# Substitutions at a nanobody interface with HesB

The starting design was a nanobody (VHH) modelled with its CDR3 loop lying along a β-strand of the target, the Fe-S cluster assembly protein HesB.

Target sequence: MLTLTENASTIVKTLVDQTEVGDDAGLRFSQEDPSAGALTVTTAEQPVPGDAVVESDGAKVFLDETAAVALGDQVLDANVDQSGAVQFSIIPSAAPTA

Starting nanobody: QVQLVETGGGLVQAGGSLRLSCAASGRISSFYSYAWFRQAPGTEREFVALITRDGGTSYADSVKGRFVISRDNDKNMAYLQMNSLKSEDTAIYYCGADNSRSRAGGKPLILIQYWGQGTQVTVSS

The two are predicted to dock like this:
Amino acid sequence: MLTLTENASTIVKTLVDQTEVGDDAGLRFSQEDPSAGALTVTTAEQPVPGDAVVESDGAKVFLDETAAVALGDQVLDANVDQSGAVQFSIIPSAAPTA
Amino acid sequence: QVQLVETGGGLVQAGGSLRLSCAASGRISSFYSYAWFRQAPGTEREFVALITRDGGTSYADSVKGRFVISRDNDKNMAYLQMNSLKSEDTAIYYCGADNSRSRAGGKPLILIQYWGQGTQVTVSS
Repeated sequence: MLTLTENASTIVKTLVDQTEVGDDAGLRFSQEDPSAGALTVTTAEQPVPGDAVVESDGAKVFLDETAAVALGDQVLDANVDQSGAVQFSIIPSAAPTA
Repeated sequence: QVQLVETGGGLVQAGGSLRLSCAASGRISSFYSYAWFRQAPGTEREFVALITRDGGTSYADSVKGRFVISRDNDKNMAYLQMNSLKSEDTAIYYCGADNSRSRAGGKPLILIQYWGQGTQVTVSS
């Protein structure tokens, strides 16, 4: 199951608050072309029927069926760059590093 | 079917320089963004630098002014020039790439989802 870092949860909530209205809104991941492995992320007012829903610290993430498989147990992290653009990272879920 | 391979890591004395390279290959021949992340033992993977296809760059505060990211789109290469190295720069450095354009509420989003295996950089005092 996908997990969110604390930074990712904060940034997802911020993005949703700025661009969507409603308590059900979240960040939605979908996979346009499973053979290429590319993912698309957008804001959504609510999950699509059949989506997996991940909640972390009030942040909501929706995954379509193919994205849920592709992301597996990986970690979603996020940063904001100097221009204010958001950067998400899908980090492999390795054992906690020493 | 995307492969990223980092090279250029090694042992260097504090104050020294290294240049990392990231070679991209596979079915996708052009990436929107390349990024460098690093991870020291017992820490989380940390953002270092990013460059977009249009040449926009961004840096973590800890490396700003010392590191320079660049790319060669014809060769599918990204580079990280690391200057004035400090012991706290010791880490495994990972190349990452973004093959998609994503937007949330009209704002650009970058999604780093492809990773190399990493190259060790060790800065001795």

Residues are numbered sequentially along each chain, not by an antibody scheme. Binder I110 and I112 paired their backbones with target V86, F88 and I90, like neighboring strands in a sheet. Binder L109 lay against target V41, V86 and F88, while binder L111 filled a hydrophobic patch made by target F29, L39, F88 and I90. Binder S102, Q113 and Y114 hydrogen-bonded to a second stretch of target backbone, between A36 and V41. Outside CDR3, binder F37, R45, L50 and W115 rested on target S89, I91, Q87 and P92, respectively.

All structures, and all verdicts on whether a change helped, hurt or maintained binding, came from computation rather than measurement. Each round altered the working design, meaning the best nanobody up to that point.

## Round 1: R53S and G105N

With R53S and G105N, the nanobody outperformed the starting design in silico, and both substitutions were kept. Binder G105 had only grazed target T19 and T43, whereas the asparagine offered a polar amide and hydrogen-bonded to target Q18. Position 53, in CDR2, made no lasting contact either way, and binder Q113 and Y114 lost their bonds to target G37 and A36. The new bond made N105 the likelier contributor, although neither change was tested alone.

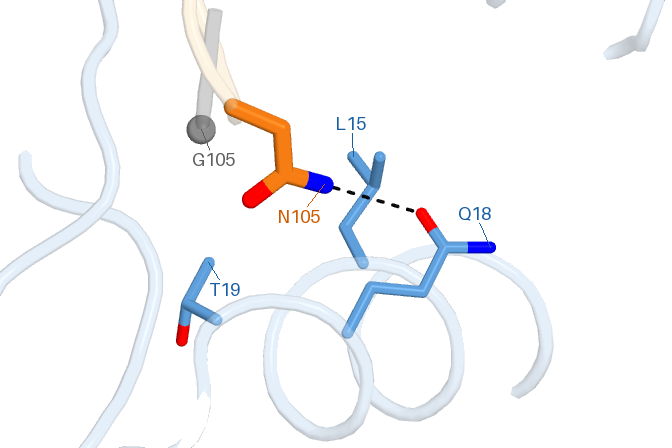
G105N near target L15, Q18 and T19, with the old side chain in gray, the new one in orange and target residues in blue. Each close-up shows one of several predicted models, with close polar atoms joined by dashes; the description keeps to bonds found in a majority of the models.

## Round 2: S102I and I110V

The predicted effect of S102I with I110V was strongly negative, and the pair was dropped. Binder S102 had touched target V41 and hydrogen-bonded to its backbone, while binder I110 had leaned on target Q87 and paired with F88. The variant could not be placed reliably on HesB. Trading a small hydroxyl side chain for a branched hydrocarbon may have been responsible, but the shortening at 110 could also have mattered.

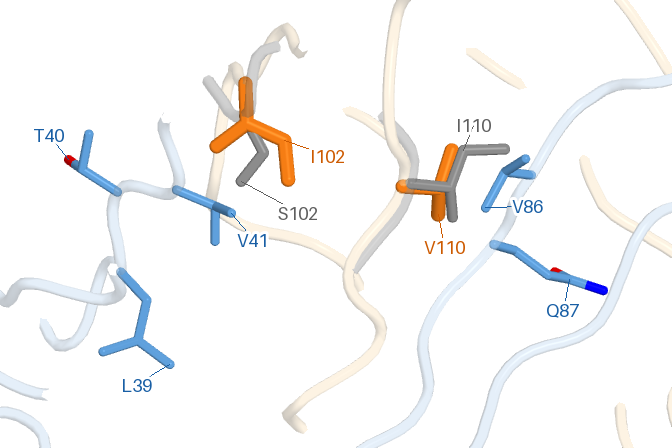
S102I and I110V with target L39, T40, V41, V86 and Q87.

## Round 3: R27F and Y114W

R27F and Y114W together scored about level with the working design and were not kept. Binder R27, in CDR1, had hydrogen-bonded to target S35, and binder Y114 to the backbone of target A38. The new phenylalanine lay against target S35 and A36, and the tryptophan against A38. At this edge of the site, aromatic packing apparently served about as well as hydrogen bonding.

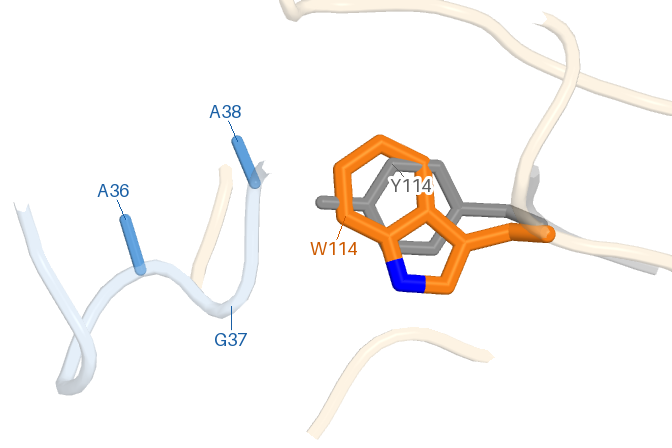
Y114W beside target A36, G37 and A38.

## Round 4: L109V

L109V scored above the working design and was carried forward. Leucine had contacted target V41 and F88, while the shorter valine kept only F88. Nearby, binder A104 gained contact with target L15, and binder N105 with target T19. A compact, β-branched side chain may have suited the extended backbone and let the loop settle closer to the target.

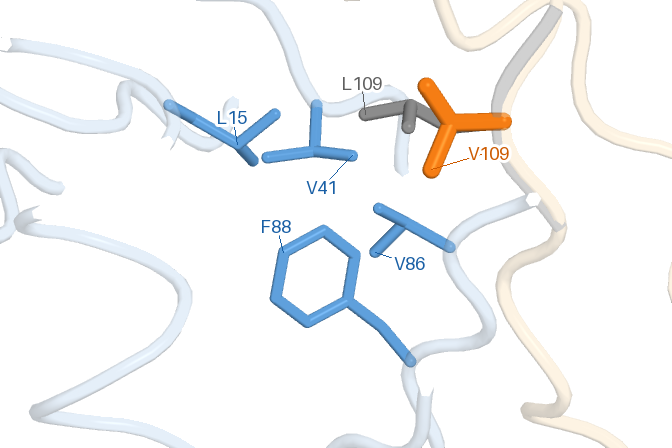
L109V among target L15, V41, V86 and F88.

## Round 5: V109M

V109M underperformed in silico, so valine stayed. Methionine reached target V41 and F88, as leucine had. Binder L111 lost its contact with target V41, although binder Q113 regained its bond to target G37. Both longer side chains had now fared worse than valine, suggesting that extra length here crowded the neighboring residues.

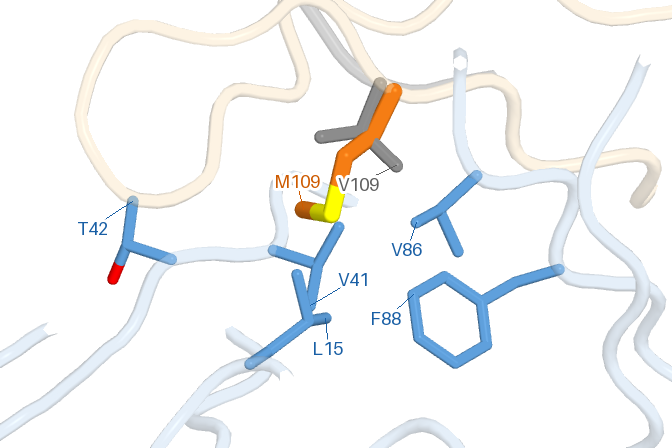
V109M with target L15, V41, T42, V86 and F88.

## Round 6: I112L

The predicted effect of I112L was neutral, and isoleucine was retained. Leucine preserved the backbone pairing with target F88 and I90 and the packing against S89. Elsewhere, binder L111 picked up target T40, while binder F47 and N105 lost their packing against target Q87 and T19. Because the pairing used main-chain atoms, a similarly sized aliphatic residue could presumably do the same job.

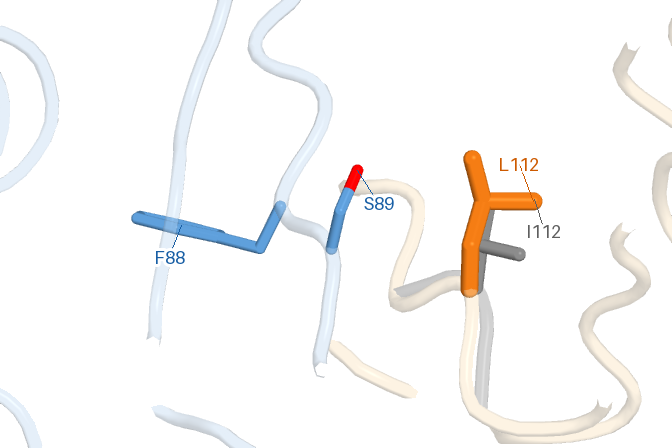
I112L next to target F88 and S89.

## Round 7: R101V and Y114R

Combining R101V with Y114R gave a variant that scored far below the working design and was discarded. Binder R101 had only skimmed target T40, and valine found no regular partner. Binder Y114 had sat loosely by target A36 to A38, but the arginine formed a salt bridge with target D81 and hydrogen bonds to Q87 and the V86 backbone. These belonged to a different pose, so they probably came at the expense of the earlier fit.

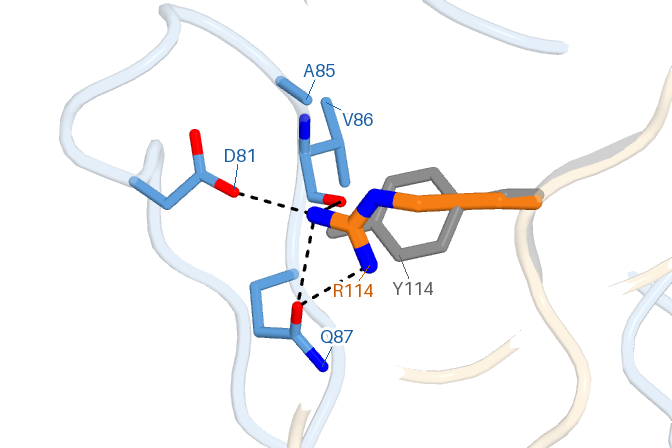
Y114R with target D81, A85, V86 and Q87, the old binder superimposed on the new pose.

## Round 8: N105Y and Y114V

N105Y plus Y114V had a negative predicted effect, and neither was adopted. Tyrosine at 105 spread over target L15, T19 and T43 but gave up the hydrogen bond to Q18. Valine at 114 turned a marginal contact into none that persisted. Binder A104 and L111 also lost touch with target L15 and V41, so the large ring may have displaced the loop, though its effect was not isolated.

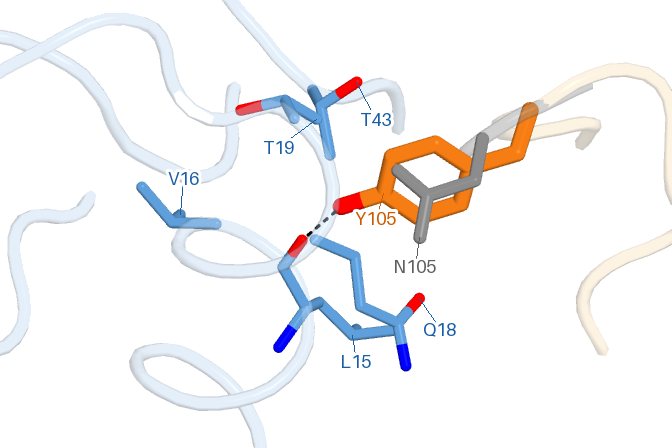
N105Y near target L15, V16, Q18, T19 and T43.

## Round 9: N105D and I112S

The N105D and I112S variant underperformed by a wide margin in silico and was set aside. No dependable arrangement of the complex emerged. Aspartate put a charge where a neutral amide had met target Q18 and T19, and serine removed most of the side chain that had covered target S89. Serine also favors strands less than isoleucine does, so either change could have contributed.

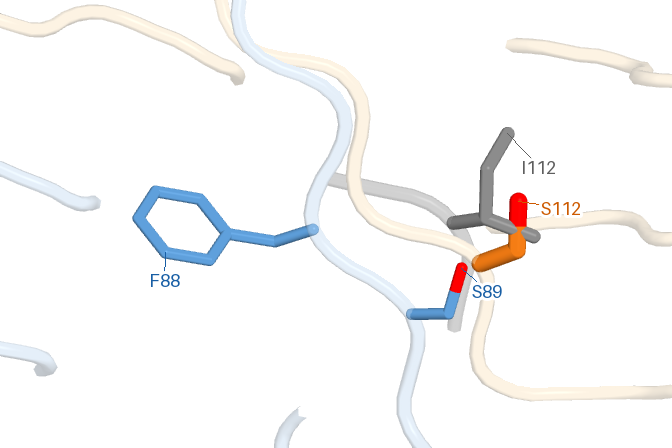
I112S alongside target F88 and S89.

## Round 10: L111Y and I112Y

L111Y with I112Y scored far below the working design, which stood unchanged. Binder L111 had nestled among target F29, L39, V41, F88 and I90, with binder I112 holding the adjacent strand pairing. The variant's position on the target was uncertain. Two bulky rings with polar tips were plausibly more than this closely fitted segment could accommodate.

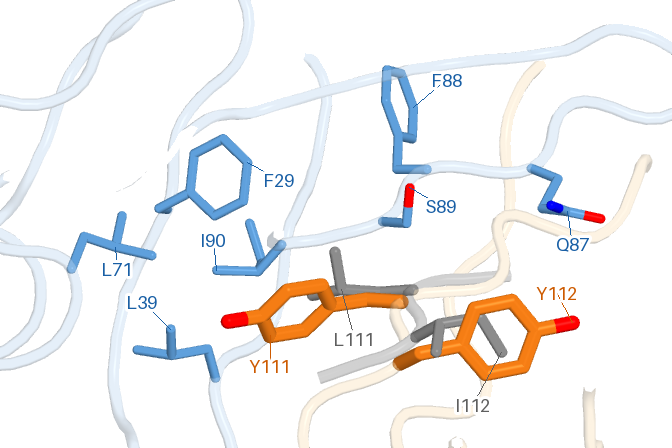
L111Y and I112Y overlaid on the earlier pose, with target residues including F29, L39, F88, S89 and I90.

## Round 11: A104G and L111K

For A104G and L111K the predicted effect was negative, and both were dropped. Glycine lost alanine's contact with target L15 and only brushed V41. In an altered pose, lysine sat outside the hydrophobic patch, forming a salt bridge with target D81, touching A85 and Q87, and pairing its backbone with V86 and F88. The cost of burying a charge may have driven this rearrangement.

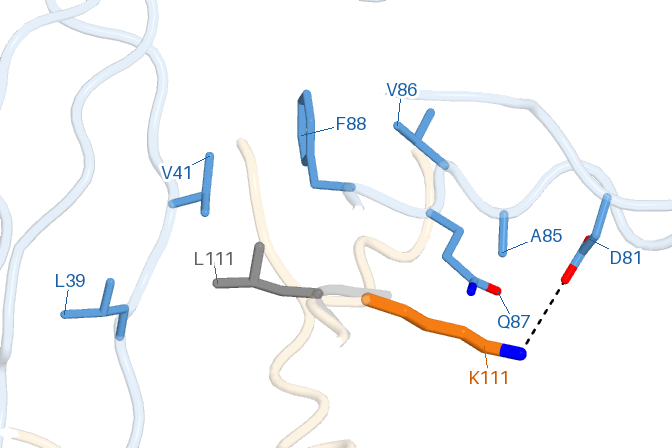
L111K with target L39, V41, D81 and A85 to F88.

## Round 12: A104L

A104L performed on a par with the working design in silico, so alanine remained. Leucine exchanged the contact with target L15 for packing against L27, V41, T42 and F88, and binder V109 now reached target V41. However, binder R103 lost its backbone pairing with target V41, and binder N105 and L111 no longer rested on target T19 and V41. The gains and losses seemed to cancel.

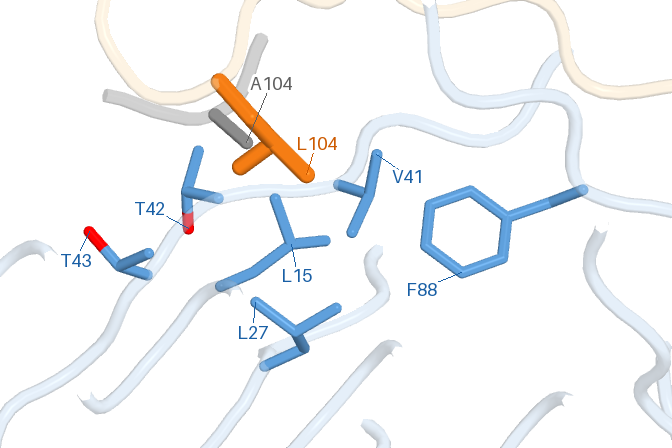
A104L among target L15, L27, V41, T42, T43 and F88.

## Round 13: N99L and S102N

Together, N99L and S102N scored below the working design and were not retained. Leucine firmed up a faint contact with target A38, and asparagine kept the bond to target V41 while also touching T40. Binder S100, Q113 and Y114 gained hydrogen bonds to the target backbone. Against this, binder R103 lost its pairing with target V41 and binder A104 left target L15, losses that may have outweighed the additions.

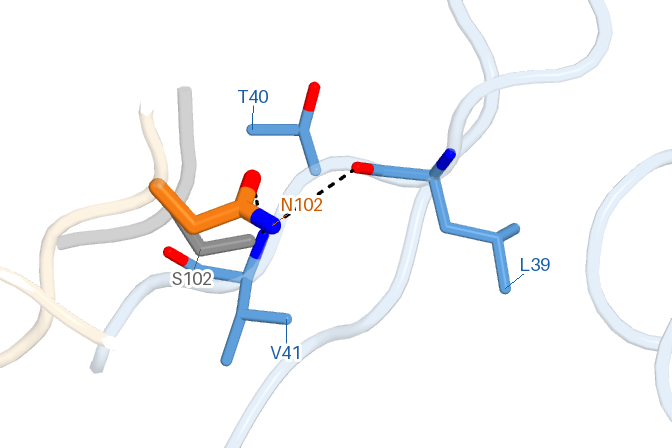
S102N beside target L39, T40 and V41.

## Round 14: S102I and Q113P

S102I paired with Q113P had a large negative predicted effect and was rejected. The model gave no trustworthy placement. Binder Q113 had hydrogen-bonded to the backbone of target L39 and lain against L39 and I90. Proline lacks glutamine's polar group and constrains the main chain, while isoleucine again removed the hydroxyl near target V41, so either could have disturbed the fit.

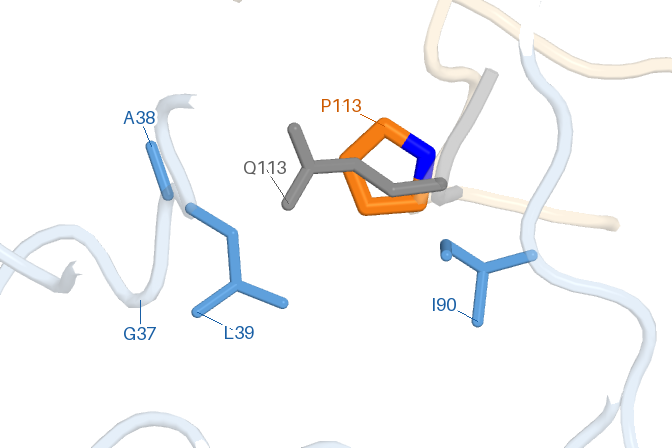
Q113P superimposed on the earlier pose, with target G37, A38, L39 and I90.

## Round 15: S100V

On its own, S100V underperformed the working design in silico and was left out. Serine had made only glancing contact with target L39, and valine made none consistently. Binder N105 gained packing against target Q18, while binder A104 lost target L15. These small shifts did not clearly explain the result.

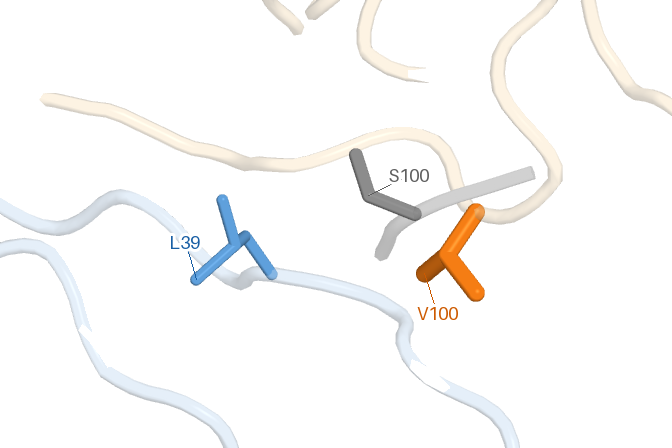
S100V near target L39.

## Round 16: R103Y and I112P

The variant carrying R103Y and I112P scored far below the working design and went no further. Binder R103 had paired its backbone with target V41, and binder I112 with target F88 and I90, but now no convincing pose was found. Proline has no backbone NH to donate, making disrupted strand pairing a likely cause, although the tyrosine could not be ruled out.

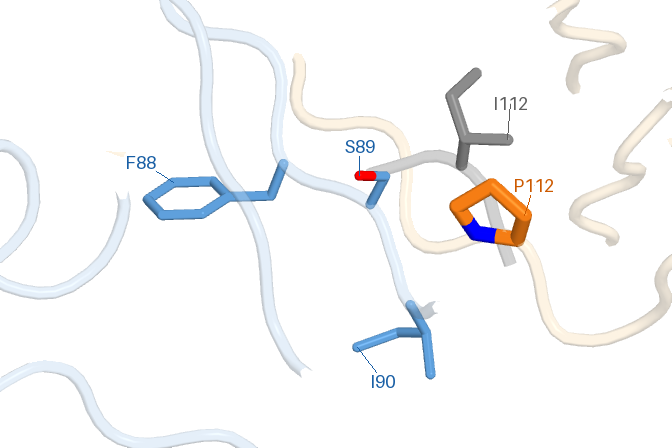
I112P with target F88, S89 and I90.

## Round 17: S102I and R103A

S102I and R103A heavily underperformed in silico, leaving the working design as it was. Both original residues had hydrogen-bonded to the backbone of target V41, and the variant had no well-defined position on the target. Every pair containing S102I had ended this way, which pointed to isoleucine fitting poorly at 102, though it was never tried alone.

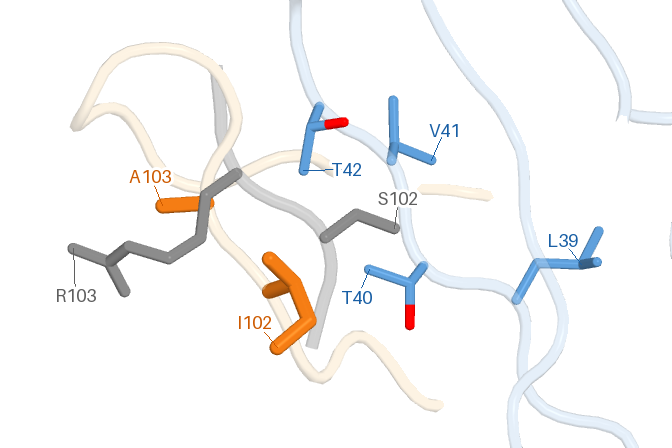
S102I and R103A beside target L39, T40, V41 and T42.

## Round 18: S100R and L111M

The predicted effect of S100R with L111M was positive, and both were kept. Arginine made no persistent contact where serine had grazed target L39. Methionine held on to target L39, F88 and I90 but not F29 or V41. Binder S102 moved its hydrogen bond from target V41 to L39, and binder R103 and N105 gained backbone pairing with target L39 and V41, respectively. Binder F47 and S102 lost their packing against target Q87 and V41. The added pairing may explain the gain, but whether flexible methionine or the arginine enabled it remained unresolved.

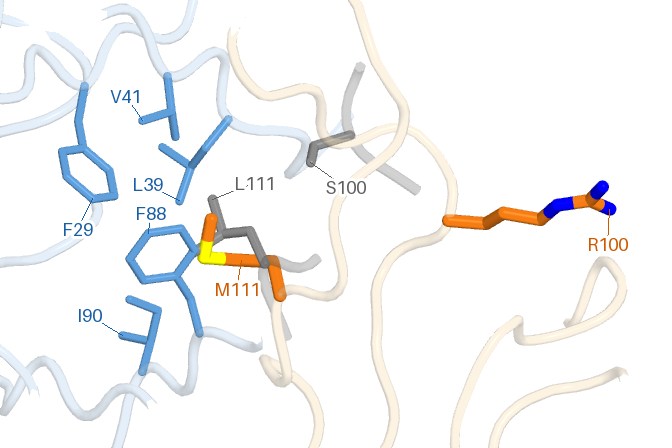
L111M and S100R with target F29, L39, V41, F88 and I90.

## The final design and what the predictions favored

The best design overall came from round 18 and carried R53S, S100R, G105N, L109V and L111M. It scored far above the start in silico, and its interface was predicted with moderate confidence.

Final nanobody: QVQLVETGGGLVQAGGSLRLSCAASGRISSFYSYAWFRQAPGTEREFVALITSDGGTSYADSVKGRFVISRDNDKNMAYLQMNSLKSEDTAIYYCGADNRRSRANGKPVIMIQYWGQGTQVTVSS

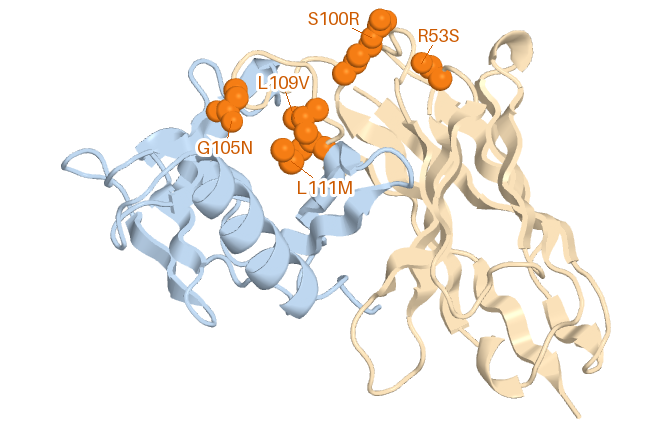
The whole final complex, with HesB in pale blue, the nanobody in pale orange and side chains that differ from the start as orange spheres.

The predictions favored a CDR3 that paired with two stretches of HesB backbone: binder I110 and I112 with target F88 and I90, and binder R103 and N105 with target L39 and V41. Binder F37, R45, F47, L50, S58 and W115, none of them varied, supported the loop with contacts between target N79 and P92.

Among binder side chains, the clearest preference was for compact valine at 109 over leucine or methionine. Position 112 accepted isoleucine or leucine, and 104 accepted alanine or leucine. Paired substitutions suggested, less firmly, a nonaromatic hydrophobic residue at 111, small polar serine at 102, and neutral amides at 105 and 113.

The predictions argued against valine at 100 and, again from pairs, against proline at 112 or 113, isoleucine at 102, lysine at 111, serine at 112 and tyrosines at 111 and 112. Extra packing or a new salt bridge brought no predicted benefit when it came with lost backbone pairing or a changed pose.